# Designing a nanobody against ParE

The target is the plasmid stabilization system protein ParE from Rhodobacterales: MAAYHLTVSAEADVVGIWQYTAGTWSEAQAQIYHAELQTCFSRLAAGPFRSFEDVAPGLRSCRVGRHVVFWLAAAGEVPQVIAVLHERMDIFSRLADRLKATK

The starting nanobody, numbered sequentially along its chain: QVQLVESGGGPVEAGGSLRLSCAASGRTFSIRSMAWFRQAPGKEREFLSVLYLRVEYTSIADSVKGRFTMSRDPAKITVYLQMNGLKPEDTAVYYCAAVRSVVFGGRLTPSVVDDWGQGTQVTVSS

Modelled complex:
């Protein structure tokens, strides 16, 4: 059983980050950065987090490099990552759209 | 419990083309990406291409860029490798691969592969 799941939108976020970082820096630097993202995802269930219970039940975040990872925590389920957003984005607006897509 | 079946290999003359197919069956809902690798005699498996099934992204190795193209059937879990301008050094066993977790980056190593096909031989004569 995987340690986490990515929604389709979160998967697209990660692919977009790869395309940007590989094109802007280098493939080698993009691989290093994405190894950090992978490590973060693997530790979501047990690691530190910022709670956004006021926004949605079980909503949490943590920072990885220049990005913030948002996931939903639920009893008996692995973390469901719904967004990986750059720190300079309009995070609240984008997060609201993602929460509608998850239902 | 994913089974991968490659087809389309065989002998071909240098400069020719082949189209490989890989059909996935079994618990295919768990597959996140599919990839092509090849292994020439006495060498390690070489990454060629990866296609993500849930997002629009395909990557191809520099060594075959411009000659090989990866695509998929939109209706089913079947992927293709179109190989043009074949050279004797393309002679190898070609393997289909499936990955059930989201693996980041534009290239894969064999260690992240969850399911392999049995492979199909491509032999390019001069």
């Amino acid at each position: 059983m995987a340690a986490y799941h990515l929604t389709v939108s979160a998967e697209a976020d990660v692919v977009g980050i790869w395309q940007y970082t590989a094109g802007t820096w280098s493939e080698a630097q993009a691989q290093i950065y994405h190894a950090e993202l992978q490590t973060c995802f693997s530790r979501l269930a047990a690691g530190p987090f910022r709670s956004f219970e006021d926004v949605a039940p079980g909503l949490r975040s943590c920072r990885v490099g220049r990005h913030v990872v948002f996931w939903l925590a639920a009893a008996g389920e692995v973390p469901q990552v719904i967004a990986v957003l750059h720190e300079r984005m309009d995070i609240f607006s984008r997060l609201a759209d993602r929460l509608k897509a998850t239902k | 419990q994913v089974q991968l079946v490659e087809s389309g290999g065989g002998p071909v003359e240098a400069g020719g083309s082949l189209r490989l197919s890989c059909a996935a069956s079994g618990r295919t809902f768990s597959i996140r990406s599919m990839a092509w690798f090849r292994q020439a005699p006495g060498k390690e498996r070489e990454f060629l291409s990866v296609l993500y099934l849930r997002v629009e992204y395909t990557s191809i190795a520099d060594s075959v860029k411009g000659r090989f193209t990866m695509s998929r059937d939109p209706a089913k879990i079947t992927v293709y490798l179109q190989m043009n301008g074949l050279k004797p050094e393309d002679t190898a066993v070609y393997y289909c691969a499936a990955v059930r977790s989201v693996v980041f980056g534009g290239r894969l190593t064999p260690s992240v592969v969850d399911d392999w096909g049995q492979g199909t031989q491509v032999t390019v004569s001069s």

All structures here are computed, as is every verdict on whether a change helps, harms or preserves binding; nothing is measured.

1. The first variant swaps Y52F and R54F in the binder's CDR2 and V102Q in CDR3. Y52 rests on target V15, and V102 on L6 and E11. R54 lies against V8, hydrogen-bonds to the L6 backbone and forms a salt bridge with E11. Predicted affinity goes down, so the start remains the running best. No reliable pose emerges. Phenylalanine cannot supply arginine's charge or hydrogen bonds, which may explain the loss.

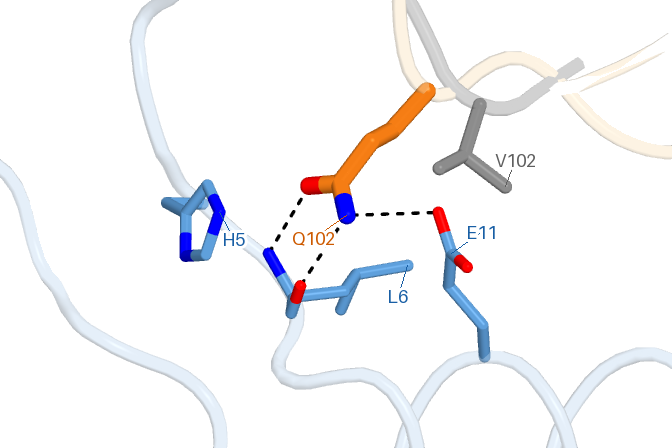
V102Q near target H5, L6 and E11, with the old side chain gray, the new one orange and target residues blue. Each close-up shows one of several predicted models, with close polar atoms joined by dashes; the text goes by what most predictions agree on, which may be fewer bonds.

2. Next come R32Y in CDR1, Y52F and, in CDR3, R107S. R32 only grazes target E11, Y52 rests on V15, and R107 brushes E27 and Q31. Engagement with the target likely intensifies greatly, and this becomes the running best. Y32 hydrogen-bonds to the target's L6 backbone and packs against L6 and E11, while binder F104 gains target W18. F52 merely grazes E11, S107 has no stable contact, and binder Y57 loses target Q19. Tyrosine's combination of ring and hydroxyl plausibly suits the L6 site, though the swaps share the credit.

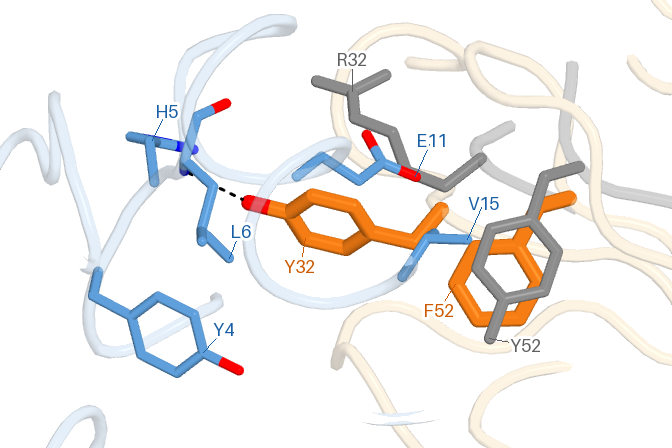
R32Y and Y52F near target L6, E11 and V15.

3. F52H and V55G both alter CDR2, where F52 grazes target E11 and V55 covers E11, A12 and V15. The short version: likely much worse binding. The model cannot place this variant with confidence. Glycine removes the side chain that covers this stretch of helix, probably sacrificing nonpolar packing.

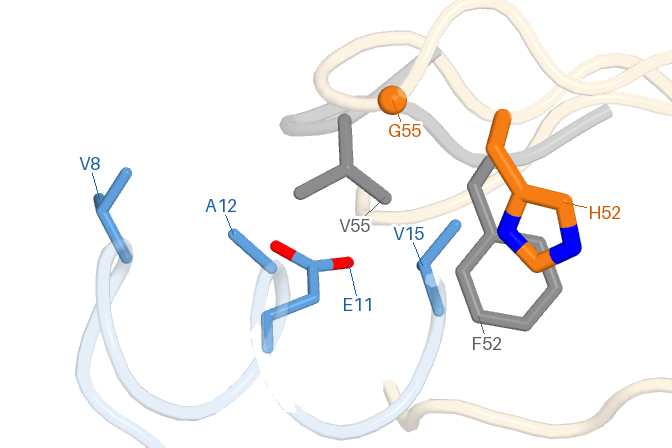
V55G and F52H beside target V8, E11, A12 and V15.

4. This variant combines R54I, Y57I (CDR2) and S101L (CDR3). R54 holds target L6, V8 and E11, Y57 lies on V15 and W18 and hydrogen-bonds to the latter, and S101 skims Y4. Once these swaps are made, the predicted interaction is badly undermined. No trustworthy pose remains. Isoleucine offers neither a salt bridge nor side-chain hydrogen bonds, so greasiness alone appears a poor substitute.

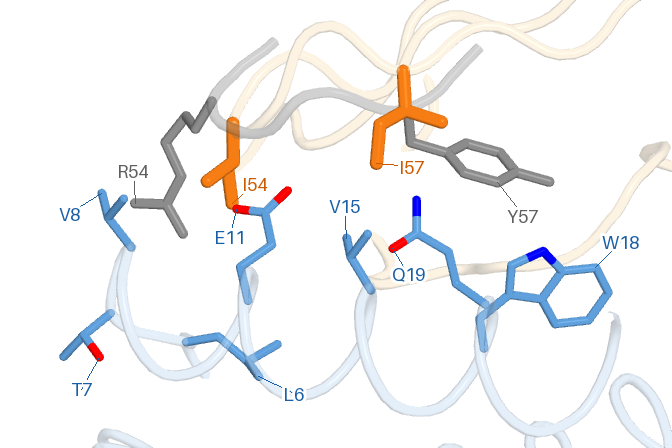
R54I and Y57I, laid onto the earlier design's pose, near target L6, E11, V15 and W18.

5. Y32R and F52Y restore two starting residues. Y32 grips target L6 and leans on E11, which F52 just reaches. Applied to this binder, the pair yields a far looser predicted complex. Its placement is uncertain. Since S107 is still present, the earlier gain seems to need Y32, F52 or both.

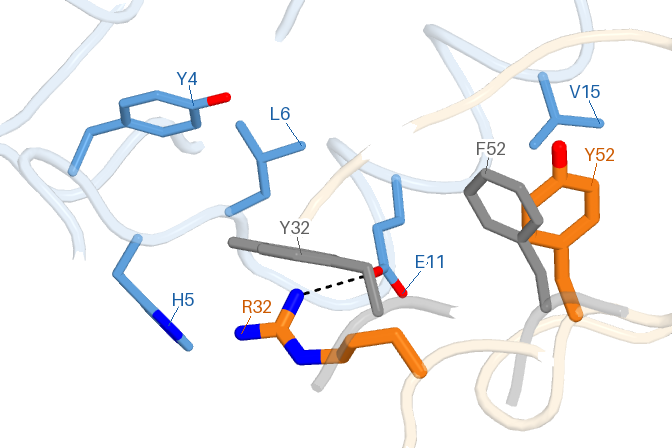
Y32R and F52Y near target L6, E11 and V15.

6. F52Y now comes with G106S in CDR3. F52 grazes target E11, and G106 lightly meets W18, E27 and Q31. The thing to know is that this pair is predicted to weaken the interaction sharply. No dependable pose results. Glycine may permit a turn that serine strains, but the added hydroxyl at 52 could also be responsible.

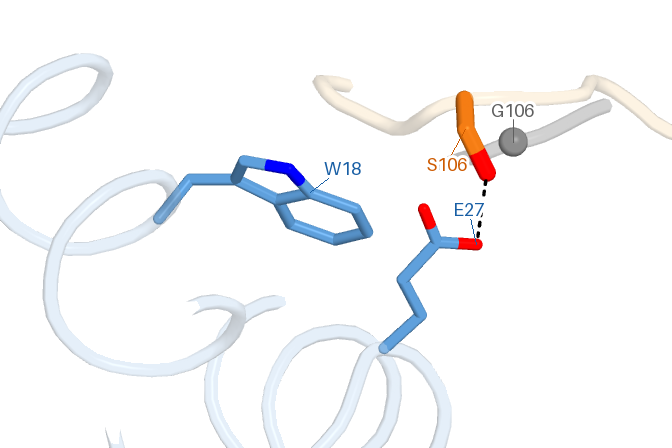
G106S beside target W18 and E27.

7. F52E and R54Y replace the ring grazing target E11 and the arginine bound to L6, V8 and E11. Predicted affinity drops steeply. The binder finds no convincing position. Removing a positive charge and adding a negative one beside the target's glutamate probably turns attraction into repulsion.

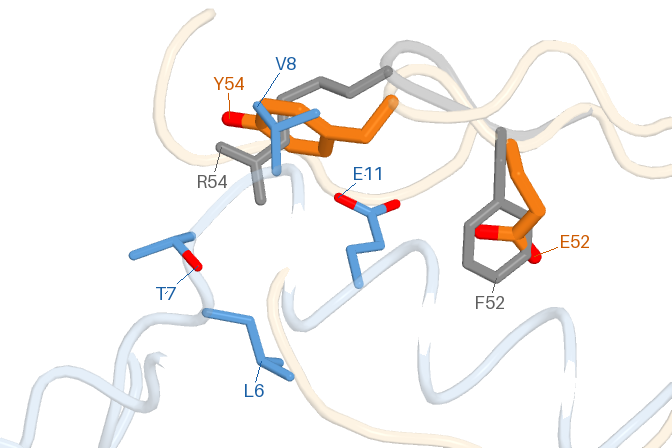
R54Y and F52E, laid onto the earlier design's pose, near target L6, V8 and E11.

8. Here Y32R accompanies V55L. Y32 contacts target L6 and E11, while V55 sits on E11, A12 and V15. Engagement likely fades a great deal. The complex cannot be modelled reliably. Leucine might crowd the helix, but losing the tyrosine could be enough by itself.

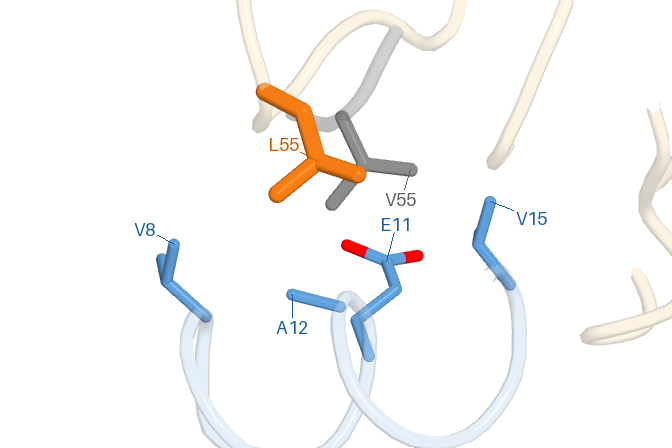
V55L against target V8, E11, A12 and V15.

9. V102R and G105R put arginines in CDR3. V102 packs against target L6 and hydrogen-bonds through its backbone to H34; G105 brushes W18 and Q31. In short, binding is likely much worse. There is no credible pose, perhaps because long, charged side chains do not fit where the loop runs close to the target.

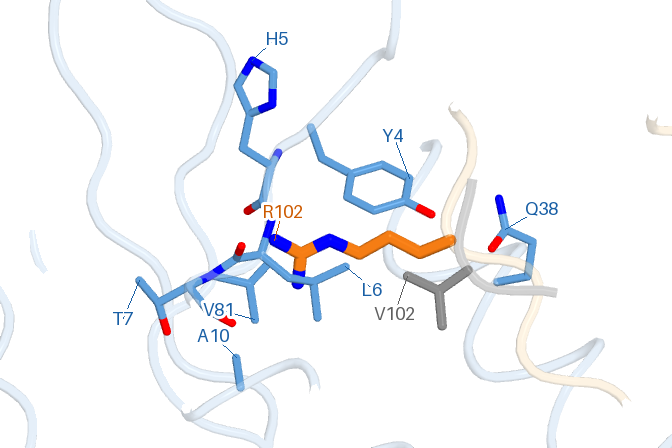
V102R, laid onto the earlier design's pose, near target H5, L6 and Q38.

10. This variant carries Y32S, S101G and, in CDR3, F104E. Y32 holds target L6 and E11, S101 skims Y4, and F104 nestles among V14, V15, W18 and H34. With these swaps, the predicted interaction is severely undermined. No pose is secure. Two contacting rings are gone, and burying glutamate in a largely nonpolar site is probably costly.

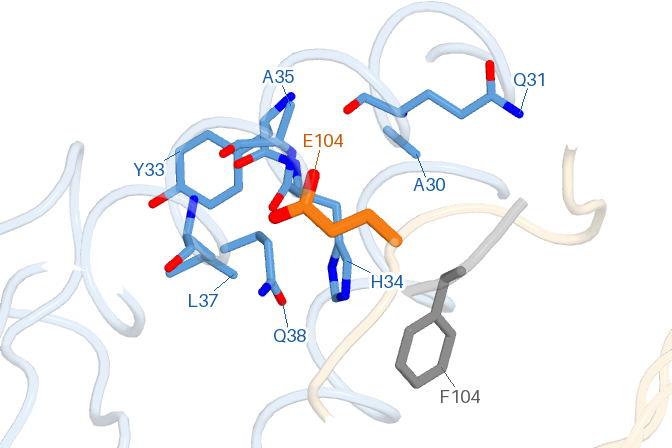
F104E, laid onto the earlier design's pose, near target Q31, H34 and Q38.

11. L108Y and P110A change CDR3 residues with no lasting target contact. Together they yield a much tighter predicted binder, the new running best. Neither new residue makes steady contact either, but binder S107 gains a hydrogen bond to target Q31, and V102 leaves target L6. The contacts do not fully explain the gain; the loop may settle into a better shape.

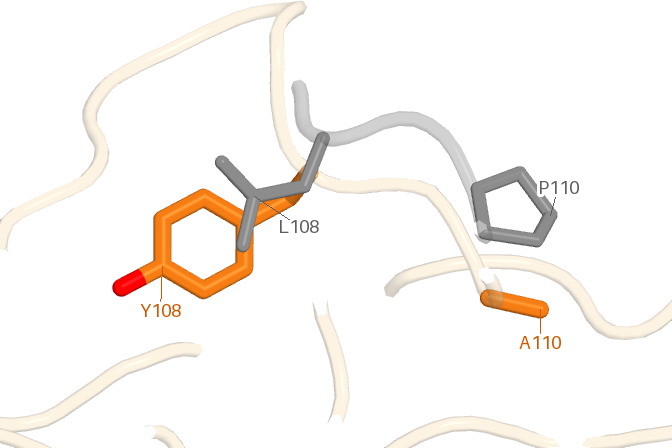
L108Y and P110A, with no target residue close enough to draw.

12. Y32R, F52Y and S107R bring back three starting residues. In the running best, Y32 holds target L6 and E11, F52 now rests on V15, and S107 hydrogen-bonds to Q31. These swaps are predicted to weaken the interaction greatly. R32 forms a salt bridge with E11, Y52 has no stable contact, and R107 only packs against Q31. Binder V102 gains E11 but loses its bond to Q38, and V55 slips off E11. The new salt bridge apparently cannot repay the lost hydrogen bonds and packing.

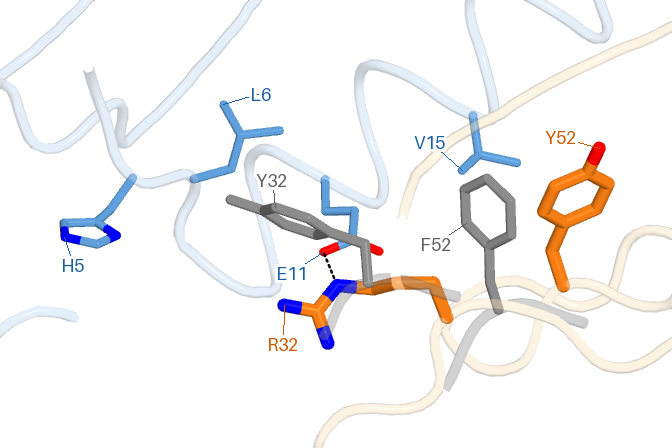
Y32R and F52Y near target L6, E11 and V15.

13. Next are Y32G, F52Y and F104Q. Y32 contacts target L6 and E11, and F52 contacts V15. F104 fills the site around V14, V15, W18 and H34, its backbone bonding to Q31. Predicted affinity falls far. Y52 packs against E11 and V15, but G32 only grazes E11, and Q104 hardly reaches H34 and Q38. Binder V102 and S107 lose their hydrogen bonds to the target, suggesting that the F104 ring helps seat the whole loop.

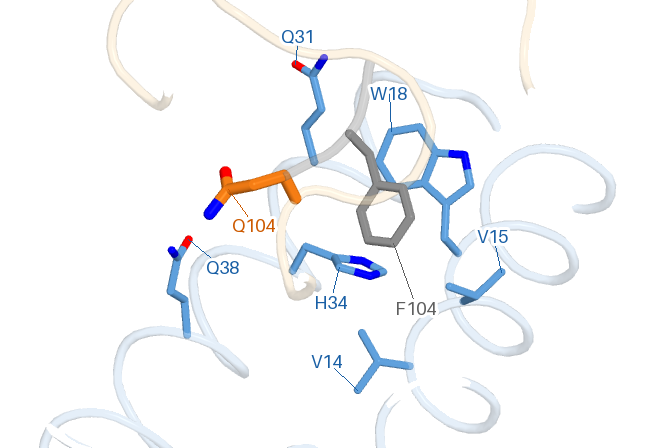
F104Q near target V14, V15, W18 and H34.

14. V102L and F104E alter V102, whose backbone bonds to target H34 and Q38, and F104, the ring beside V14, V15, W18 and H34. Engagement likely fades sharply. The pose becomes unreliable. Leucine could keep the backbone bonds in principle, so the charge at 104 is the likelier culprit.

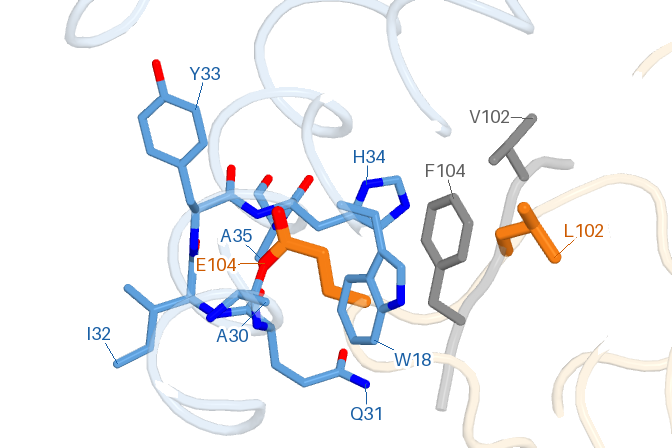
F104E and V102L, laid onto the earlier design's pose, near target W18, Q31 and H34.

15. Y57T is paired with G105R. Y57 spans target V15, W18 and Q19 and hydrogen-bonds to W18, while G105 brushes W18 and Q31. The short version is likely much poorer binding. T57 reaches only V15, R105 finds no steady partner, and binder F104 and S107 lose their bonds to target Q31. Threonine seems too short, and arginine may displace CDR3.

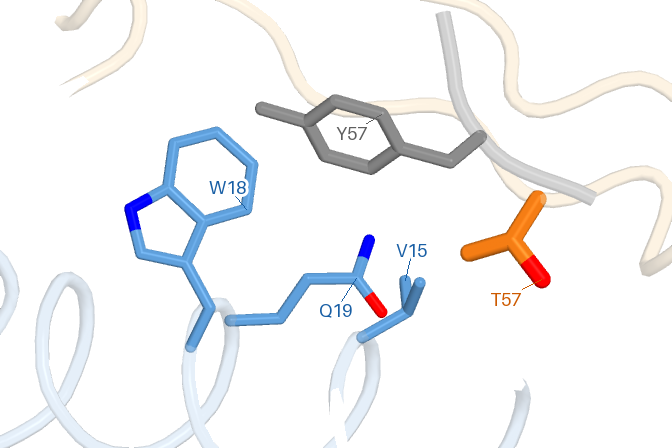
Y57T beside target V15, W18 and Q19.

16. F52D and Y57V replace two rings resting on target V15, with Y57 also reaching W18 and Q19. Once both are made, the predicted interaction is heavily undermined. The model settles on no firm pose. Shorter side chains probably uncover V15, and aspartate brings negative charge near target E11.

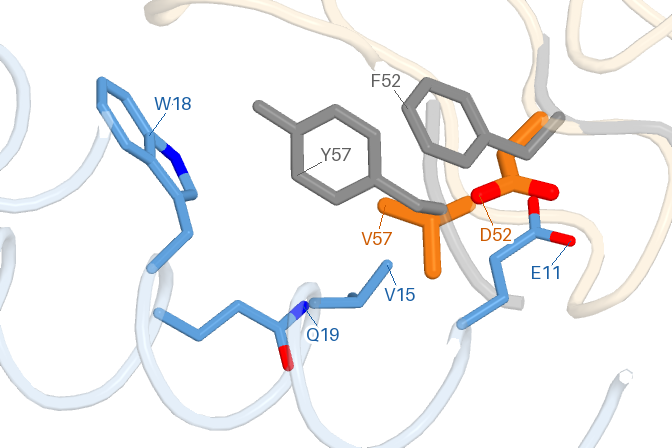
Y57V and F52D, laid onto the earlier design's pose, near target E11, V15, W18 and Q19.

17. F104H and S107Q change the ring against target V14, V15, W18 and H34 and the serine bonded to Q31. They yield a far looser predicted binder. No clear placement survives. Histidine may be too polar for this site despite being aromatic, and glutamine may overshoot Q31.

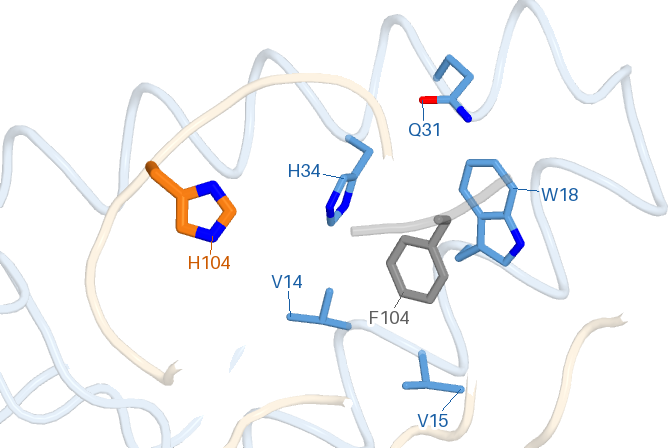
F104H, laid onto the earlier design's pose, near target V14, V15, W18 and H34.

18. E56G in CDR2 comes with S101R. E56 just skims target V15, and S101 now has no stable contact. The thing to know is that the pair is predicted to strengthen the interaction, making this the running best. Neither new residue holds a contact. Binder G106 gains a backbone hydrogen bond to target E27, V102 packs against H34 but loses its Q38 bond, and Y57 lets go of W18. A more positive binder may suit the target's nearby glutamates, though the contacts leave the cause open.

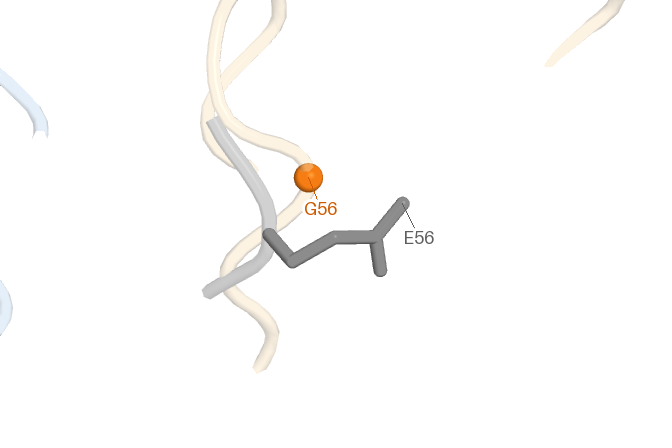
E56G, with no target residue close enough to draw.

19. F104D and G105Y replace the ring among target V14, V15, W18 and H34 and the glycine brushing W18, E27 and Q31. Predicted affinity drops a long way. No pose can be trusted. Aspartate probably suits the nonpolar site no better than glutamate, and tyrosine may crowd the loop.

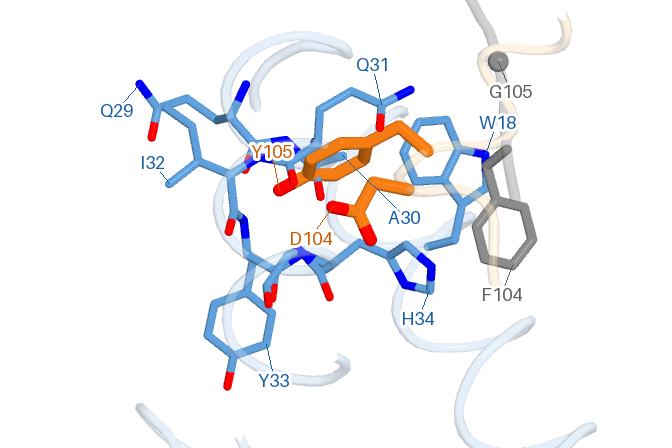
G105Y and F104D, laid onto the earlier design's pose, near target W18, Q31 and H34.

The overall best is variant 18, carrying R32Y, Y52F, E56G, S101R, R107S, L108Y and P110A. It has a confidently modelled interface and is predicted to bind far better than the start.

Its sequence is: QVQLVESGGGPVEAGGSLRLSCAASGRTFSIYSMAWFRQAPGKEREFLSVLFLRVGYTSIADSVKGRFTMSRDPAKITVYLQMNGLKPEDTAVYYCAAVRRVVFGGSYTASVVDDWGQGTQVTVSS

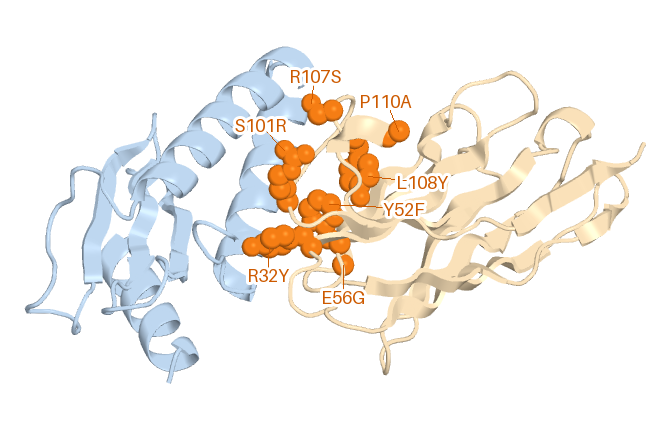
The final complex, with the target pale blue, the binder pale orange and side chains that differ from the start as orange spheres.

Against ParE, the predictions favor tyrosine at binder position 32 and arginine at 54, both hydrogen-bonding to the target's L6 backbone, with R54 also pairing with E11. They favor a compact valine at 55 over target E11 and A12, aromatic F52 and Y57 over V15, and a nonpolar phenylalanine at 104 among V14, V15, W18 and H34. Small residues appear to suit the closely approaching part of CDR3: G105 stays unobtrusive, while V102, G106 and S107 hydrogen-bond to target H34, E27 and Q31, respectively. Positions without steady contacts, such as 56, 101, 108 and 110, are also worth varying.

The predictions argue against losing R54 or Y32, acidic residues at 52, polar or charged ones at 104, short ones at 57, and bulk at 105. Every variant combines swaps, so each preference for a single position remains an inference.